An exposed β-strand poses a double problem for a binder: its backbone needs hydrogen-bond partners in register, while the side chains beside it present a patchwork of greasy and polar surface. The site here, on a Pseudomonadota protein containing a spore coat protein U/FanG domain, combined such a strand with neighbouring loops. All complexes described were modelled, and every binding outcome was a prediction drawn from them rather than a measurement.

Target sequence: MQATRNQKLLKILGLWPVLLYAAGLSLPVYAATSASDMAVTANVNASCTMSVTNLDFGFYDPIVANATQDLTASATVSTNCTLGAIANVKMGNGLHATFSTGRSRMAFSRDYSRHMSNVGSDSKLKYELYTNEGHTDVWTQIGGRSVVGTGTSDDLTVYGKVFQNQQVAAAGSYNDTVTVTVLF

Starting binder, 66 residues: MKVKIYPRRELSEKQKKILESMTLEEFDEFVSLVSKELPEFSDEEMNLFGSMYDYYMEQEEKRRKQ

Modelled complex:
Amino acid sequence: MQATRNQKLLKILGLWPVLLYAAGLSLPVYAATSASDMAVTANVNASCTMSVTNLDFGFYDPIVANATQDLTASATVSTNCTLGAIANVKMGNGLHATFSTGRSRMAFSRDYSRHMSNVGSDSKLKYELYTNEGHTDVWTQIGGRSVVGTGTSDDLTVYGKVFQNQQVAAAGSYNDTVTVTVLF
Amino acid sequence: MKVKIYPRRELSEKQKKILESMTLEEFDEFVSLVSKELPEFSDEEMNLFGSMYDYYMEQEEKRRKQ
């Protein structure tokens, strides 16, 4: 009637259920889960901002300095368009454009000549606006200039020219207003 | 200078098909007519003709690259 101390301790402590528990219960404790997907969506629309500097040619001297030499100046068009947006910047003809028949390799822009008007008279100064430093490619109302948005400010130079030899230009102040439009 | 900013007009499918059917010469003649009659575009004119031009030239670019 005398179990050894070790056998009594094993029976009293009941380690068999603990051993089976350690081997098995960690797996059965996984609860079933229920999951559903929620669609989360957003759209990024193309958007642009634009600013322009004024173009100031300064002093035009039809008699001396600009008798045989064009007067040039530049302005800046700054666009900020959504990354990858394809925008086009259109350069208006101004308030005093005249239709001029010319030989155009591309009809899209060469039929009009831009003018500034004298404040005090009907006198005009013929000028143009170009996309390039060479002053060969007129920046036009319909053809415009393409820009791909970078998500940051992008600068485009407007290359302006007042043509030489406009000796009939009356003294005074000359101006024009050009509407610059970005389509995106 | 004056600044205007707006999205291109959504063209109708009929307008798109008409533009897609035009040769470069036909489109050039159309542009010349519009430019002669409209030395400075109003907002409505720019929205329409600017969008039509950009659409045509996009399609022309795609054809040239194929």
């Amino acid at each position: 009637m005398q179990a050894t101390r070790n056998q009594k301790l094993l029976k009293i402590l009941g380690l068999w259920p603990v051993l089976l528990y350690a081997a098995g219960l960690s797996l059965p404790v996984y609860a079933a889960t229920s999951a559903s997907d929620m669609a989360v969506t957003a759209n990024v629309n193309a958007s642009c901002t634009m600013s322009v500097t004024n173009l100031d040619f300064g002093f035009y001297d039809p008699i001396v300095a600009n008798a045989t030499q064009d007067l040039t100046a530049s302005a800046t068009v700054s666009t900020n368009c959504t990354l990858g947006a394809i925008a086009n910047v259109k350069m208006g003809n101004g308030l005093h454009a005249t239709f001029s028949t010319g030989r155009s390799r591309m009809a899209f822009s060469r039929d009009y000549s831009r003018h500034m008007s004298n404040v005090g008279s009907d006198s005009k100064l013929k000028y143009e606006l170009y996309t390039n430093e060479g002053h060969t490619d007129v920046w036009t109302q319909i053809g415009g200039r393409s820009v791909v948005g970078t998500g940051t400010s992008d600068d485009l130079t407007v290359y302006g020219k007042v043509f030489q030899n406009q000796q009939v230009a009356a003294a005074g102040s000359y101006n024009d207003t050009v509407t610059v439009t970005v389509l995106f | 200078m004056k600044v205007k900013i707006y999205p291109r007009r959504e063209l109708s499918e009929k307008q798109k098909k008409i533009l897609e059917s035009m040769t470069l010469e036909e489109f050039d003649e159309f542009v010349s007519l519009v430019s002669k009659e409209l030395p400075e575009f109003s907002d409505e004119e720019m929205n329409l003709f600017g969008s039509m031009y950009d659409y045509y030239m996009e399609q022309e670019e795609k054809r040239r690259k194929q």

The binder's first strand paired with the target strand running from Val178 to Phe184. Its second and third helices lay against target residues including Lys90, Phe108, Tyr112 and Ile142. Each trial made one edit to the parent, the best design up to that point.

## Trial 1: position 54

The model suggested that Asp54→Ser greatly hindered recognition of the target. In the third helix, the aspartate had rested against target Asn88 and formed a salt bridge with target Lys90. Serine, short and neutral, only grazed target Leu183. Losing the charge pair was the likely cause, although binder Phe41 also lost a backbone hydrogen bond to target Gln141.

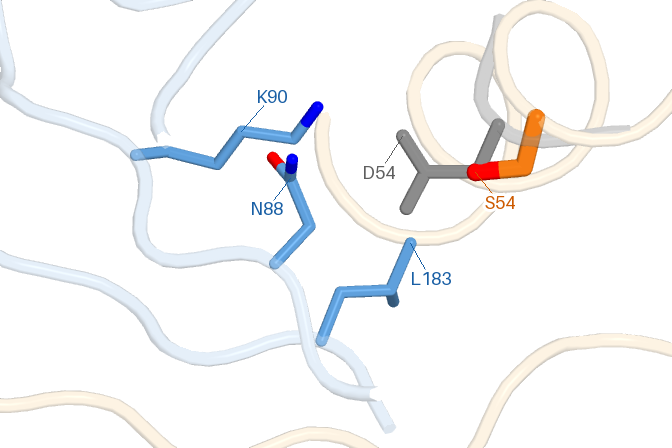
Asp54→Ser near target Asn88, Lys90 and Leu183, with the old side chain gray, the new one orange and target residues blue. Only one of the repeated predictions is pictured each time, with dashes for its possible hydrogen bonds; the description keeps to bonds found in a majority of the models.

## Trial 2: position 8

With Arg8→Phe in place, predicted binding fell sharply. At the end of the binder's strand, arginine had lain against target Leu183 and Phe184 and hydrogen-bonded to the backbone of target Ile86. A phenyl ring cannot donate such a bond, but the variant could not be placed reliably on the target, so its contacts remained unknown.

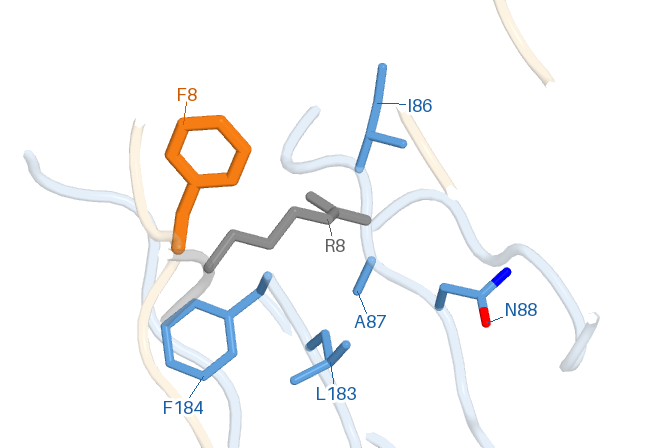
Arg8→Phe beside target Ile86, Leu183 and Phe184.

## Trial 3: position 50

Gly50→Leu was expected to improve binding. Glycine, in the third helix, had scarcely reached target Lys90 and Leu183, whereas leucine settled against both. Binder Leu38 and Phe49 also gained contact with target Ile142, while a few contacts elsewhere lapsed. Leucine probably filled a gap with nonpolar surface and may have steadied the helix. This design became the parent.

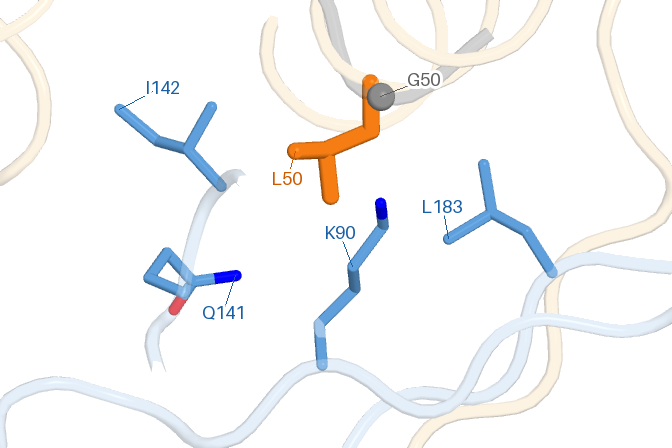
Gly50→Leu among target Lys90, Gln141, Ile142 and Leu183.

## Trial 4: position 8

Arg8→Lys left the binder's predicted hold on the target far looser than the parent's. Lysine kept the positive charge, the contacts with target Leu183 and Phe184, and the backbone pairing, but missed the hydrogen bond to target Ile86. Taken with the phenylalanine result, this suggested a need for arginine's reach and broad guanidinium group.

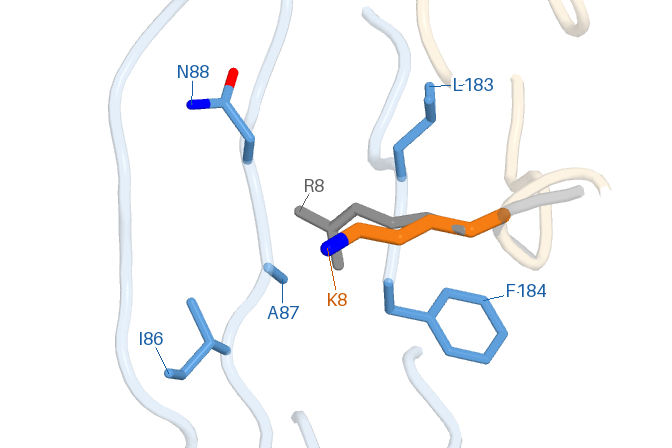
Arg8→Lys beside target Ile86, Leu183 and Phe184.

## Trial 5: position 38

The binder bearing Leu38→Tyr was predicted to stick much worse than the parent. Leucine, in the second helix, had touched target Ile142; tyrosine did so too and also reached target Tyr112. The contacts did not explain the loss, though the larger, more polar ring may have fitted poorly.

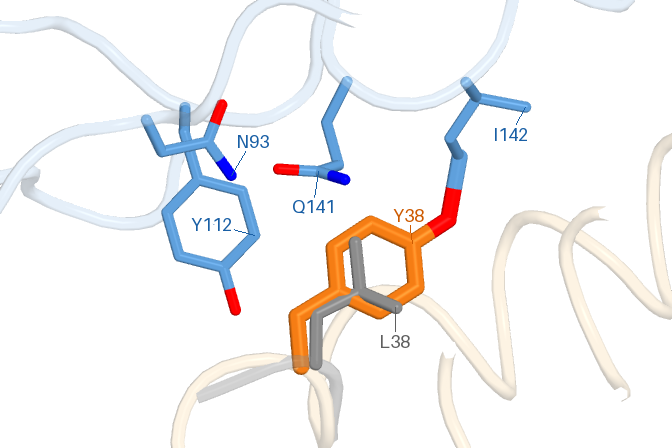
Leu38→Tyr near target Tyr112, Gln141 and Ile142.

## Trial 6: position 28

Following Asp28→Gly, the modelled complex showed essentially unchanged binding. The aspartate, in the second helix, had leaned on target Phe108, and glycine made no lasting contact. A carboxylate is a poor partner for a nonpolar ring, so that contact had probably been worth little. The parent was kept.

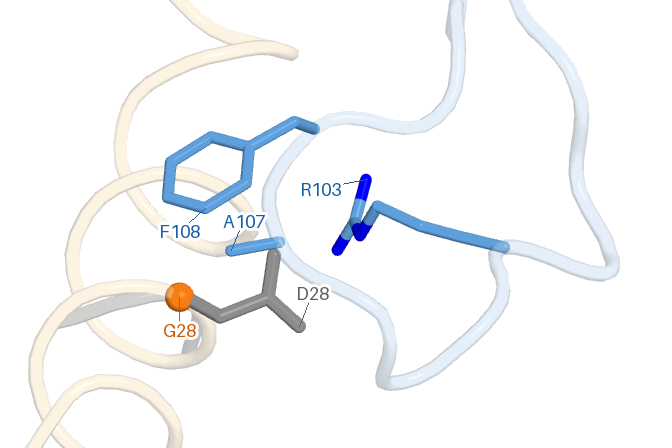
Asp28→Gly near target Arg103, Ala107 and Phe108.

## Trial 7: position 27

The model indicated that Phe27→Asp severely hindered recognition. Neither the parent's phenylalanine nor the aspartate touched the target consistently, yet binder Asp28, Val31 and Tyr53 lost their contacts with target Phe108, Ile142 and Gly143, respectively. The ring may have supported the arrangement of the helices, which a small charged group could not do.

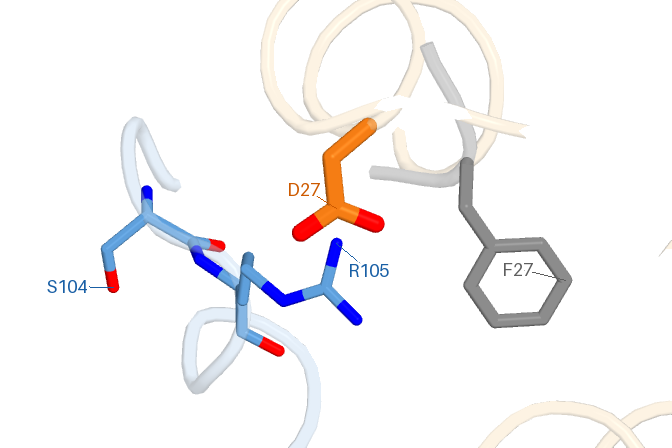
Phe27→Asp near target Ser104 and Arg105, with the old binder laid onto the new pose.

## Trial 8: position 31

With Val31→Phe, computed binding fell. Valine had projected from the second helix against both Phe108 and Ile142 of the target, while phenylalanine held on to neither. Both side chains are hydrophobic, so size and shape seemed to decide the matter, the space suiting a compact group better than a ring.

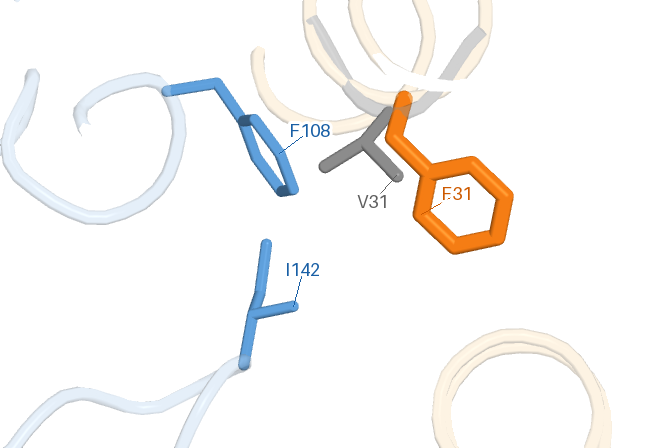
Val31→Phe beside target Phe108 and Ile142.

## Trial 9: position 4

Lys4→His was expected to weaken binding. Histidine preserved this strand residue's contacts with target Thr179 and Thr181 and its backbone bonds to target Val180 and Val182. Further along, however, binder Tyr6 and Leu50 left target Leu183, and binder Arg8 lost its bond to target Ile86. The stiffer side chain may have shifted the strand subtly.

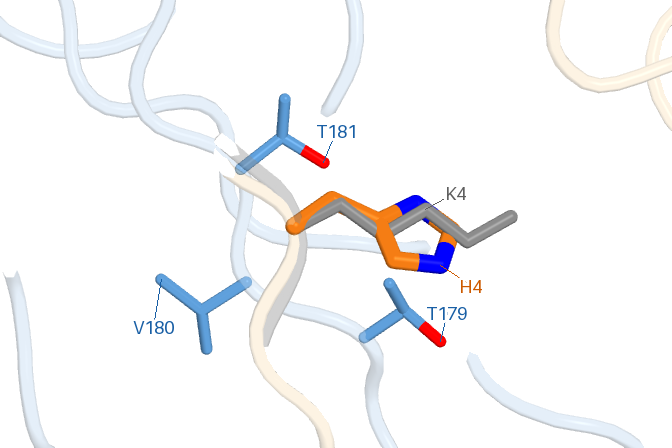
Lys4→His opposite target Thr179, Val180 and Thr181.

## Trial 10: position 50

Leu50→Val left the modelled grip much looser than the parent's. Valine still met target Lys90 and Leu183, although binder Arg8 lost contact with the latter and binder Leu38 gained target Tyr112. Shorter than leucine and branched at the β-carbon, valine plausibly filled the gap less well and suited the helix less.

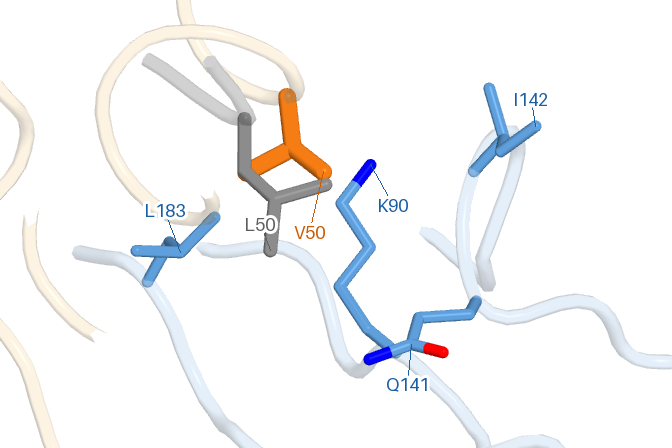
Leu50→Val among target Lys90, Gln141, Ile142 and Leu183.

## Trial 11: position 24

The binder carrying Leu24→Ala was predicted to stick about as well as the parent, which stayed in place. Leucine, early in the second helix, had rested on target Phe108; alanine merely brushed target Met106. Binder Tyr53 also lost touch with target Phe108, suggesting that this ring did not need covering from every side.

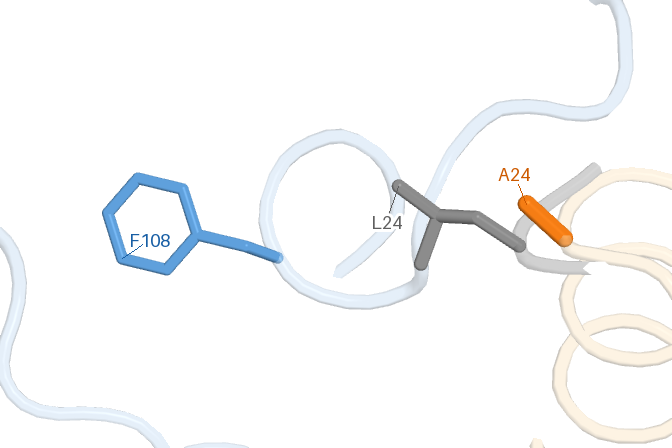
Leu24→Ala near target Phe108.

## Trial 12: position 50

Following Leu50→Arg, the complex showed impaired binding in the model. Arginine retained contact with target Lys90 and Leu183 and added a hydrogen bond to the backbone of target Gln141. Meanwhile binder Tyr6, Arg8 and Val31 lost interactions with target Leu183, Ile86 and Ile142, respectively. A long cation beside the target's lysine probably cost more than the new bond repaid.

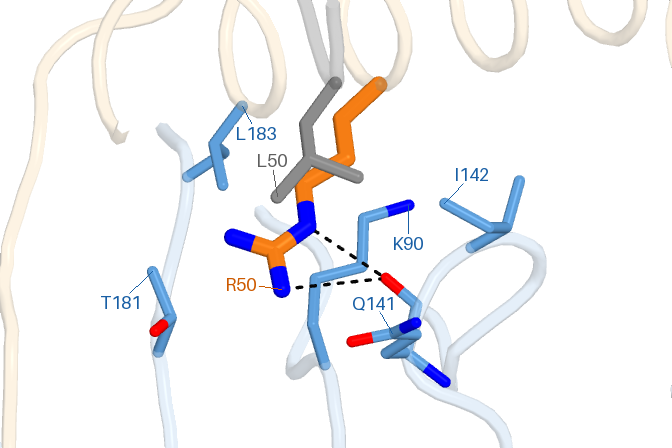
Leu50→Arg among target Lys90, Gln141, Ile142, Thr181 and Leu183.

## Trial 13: position 28

The model suggested that Asp28→Phe did not appreciably affect recognition, and the edit was not kept. Phenylalanine maintained the contact with target Phe108 and extended it to target Met106. Since aspartate, glycine and phenylalanine all fared alike, this position appeared to contribute little, whatever surface it covered.

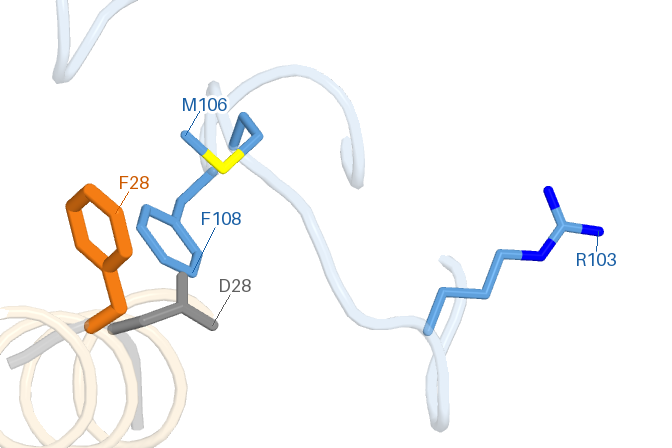
Asp28→Phe near target Arg103, Met106 and Phe108.

## Trial 14: position 57

With Met57→Ala in place, predicted binding stayed level. Neither side chain, in the third helix, made a persistent contact with the target. The methionine's extra bulk was apparently unnecessary, and the parent was unchanged.

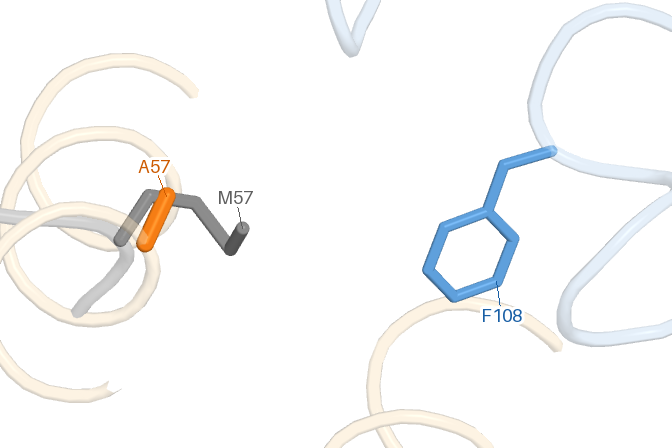
Met57→Ala with target Phe108.

## Trial 15: position 51

Ser51→Gly was expected to weaken binding greatly. Both residues only skimmed target Leu183, but binder Tyr6 lost its contact with that leucine and binder Arg8 its bond to target Ile86. Glycine's flexibility may have loosened the third helix and disturbed the binder's neighbouring strand.

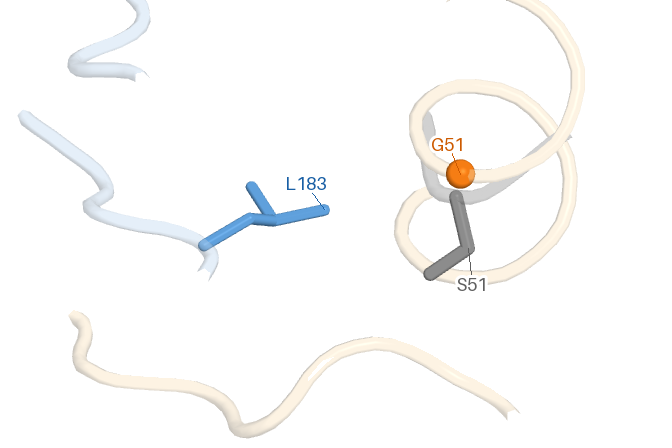
Ser51→Gly beside target Leu183.

## Trial 16: position 7

Pro7→Lys left the predicted hold on the target tighter than the parent's. Both residues lay against target Phe184, so the contacts offered no explanation. Proline restricts the backbone and lacks an amide hydrogen, and lysine may have let the strand adopt a more regular shape. This design became the parent.

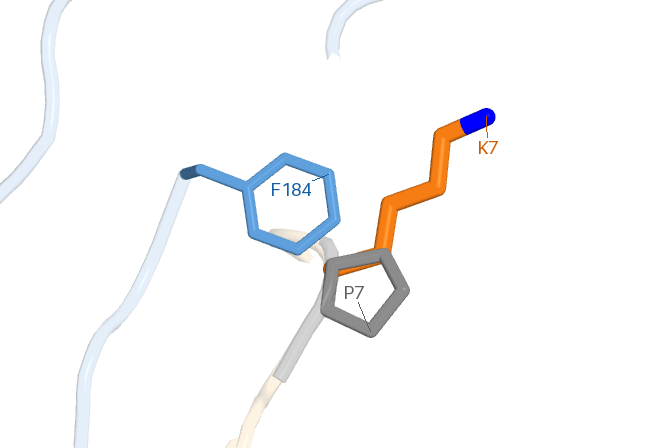
Pro7→Lys beside target Phe184.

## Trial 17: position 6

The binder bearing Tyr6→Phe was computed to stick about as well as the parent, and did not replace it. The ring still covered target Thr181 and Leu183, and the backbone still paired with target Val182 and Phe184, so the hydroxyl seemed dispensable. Binder Arg8 lost its bond to target Ile86 without evident cost, a caution against crediting arginine's value to that bond alone.

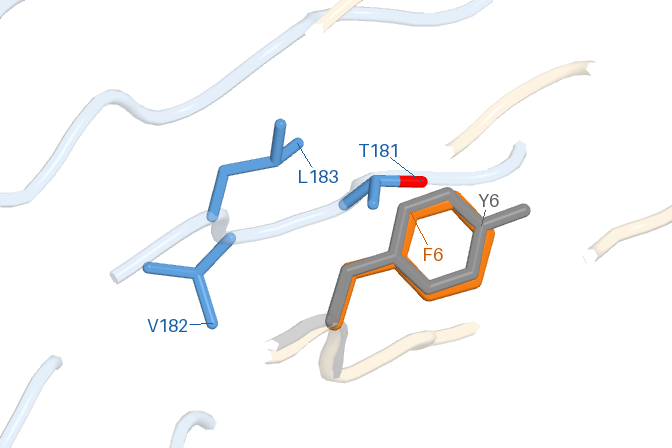
Tyr6→Phe opposite target Thr181, Val182 and Leu183.

The best design overall came from trial 16 and carried Gly50→Leu and Pro7→Lys. It was predicted to bind far better than the starting design, with a confidently modelled interface.

Final binder: MKVKIYKRRELSEKQKKILESMTLEEFDEFVSLVSKELPEFSDEEMNLFLSMYDYYMEQEEKRRKQ

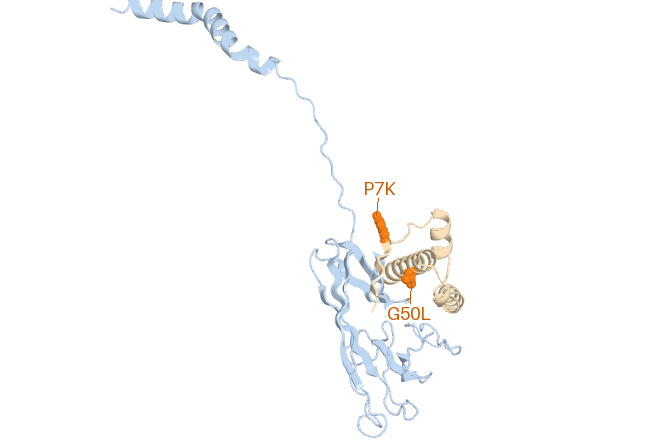
The whole final complex, with the target pale blue, the binder pale orange and the side chains changed by Gly50→Leu and Pro7→Lys as orange spheres.

The predictions favored a binder whose residues 2, 4, 6 and 8 paired through the backbone with target Val178, Val180, Val182 and Phe184. Along that strand they preferred lysine to histidine at 4 and lysine to proline at 7, accepted either tyrosine or phenylalanine at 6, and strongly preferred arginine at 8.

In the helices, they favored leucine at 50 against target Lys90 and Leu183, aspartate at 54 to pair with that lysine, and the aliphatic Val31 and Leu38 against target Ile142. Binder Phe27 and Ser51 were worth keeping, probably as structural support, while positions 24, 28 and 57 tolerated the changes tried.

The choices they disfavored were aromatic rings at 8, 31 and 38, lysine at 8, aspartate at 27, valine or arginine at 50, serine at 54, and glycine at 50 or 51. At this site, a side chain's fit appeared to matter more than how many target residues it reached.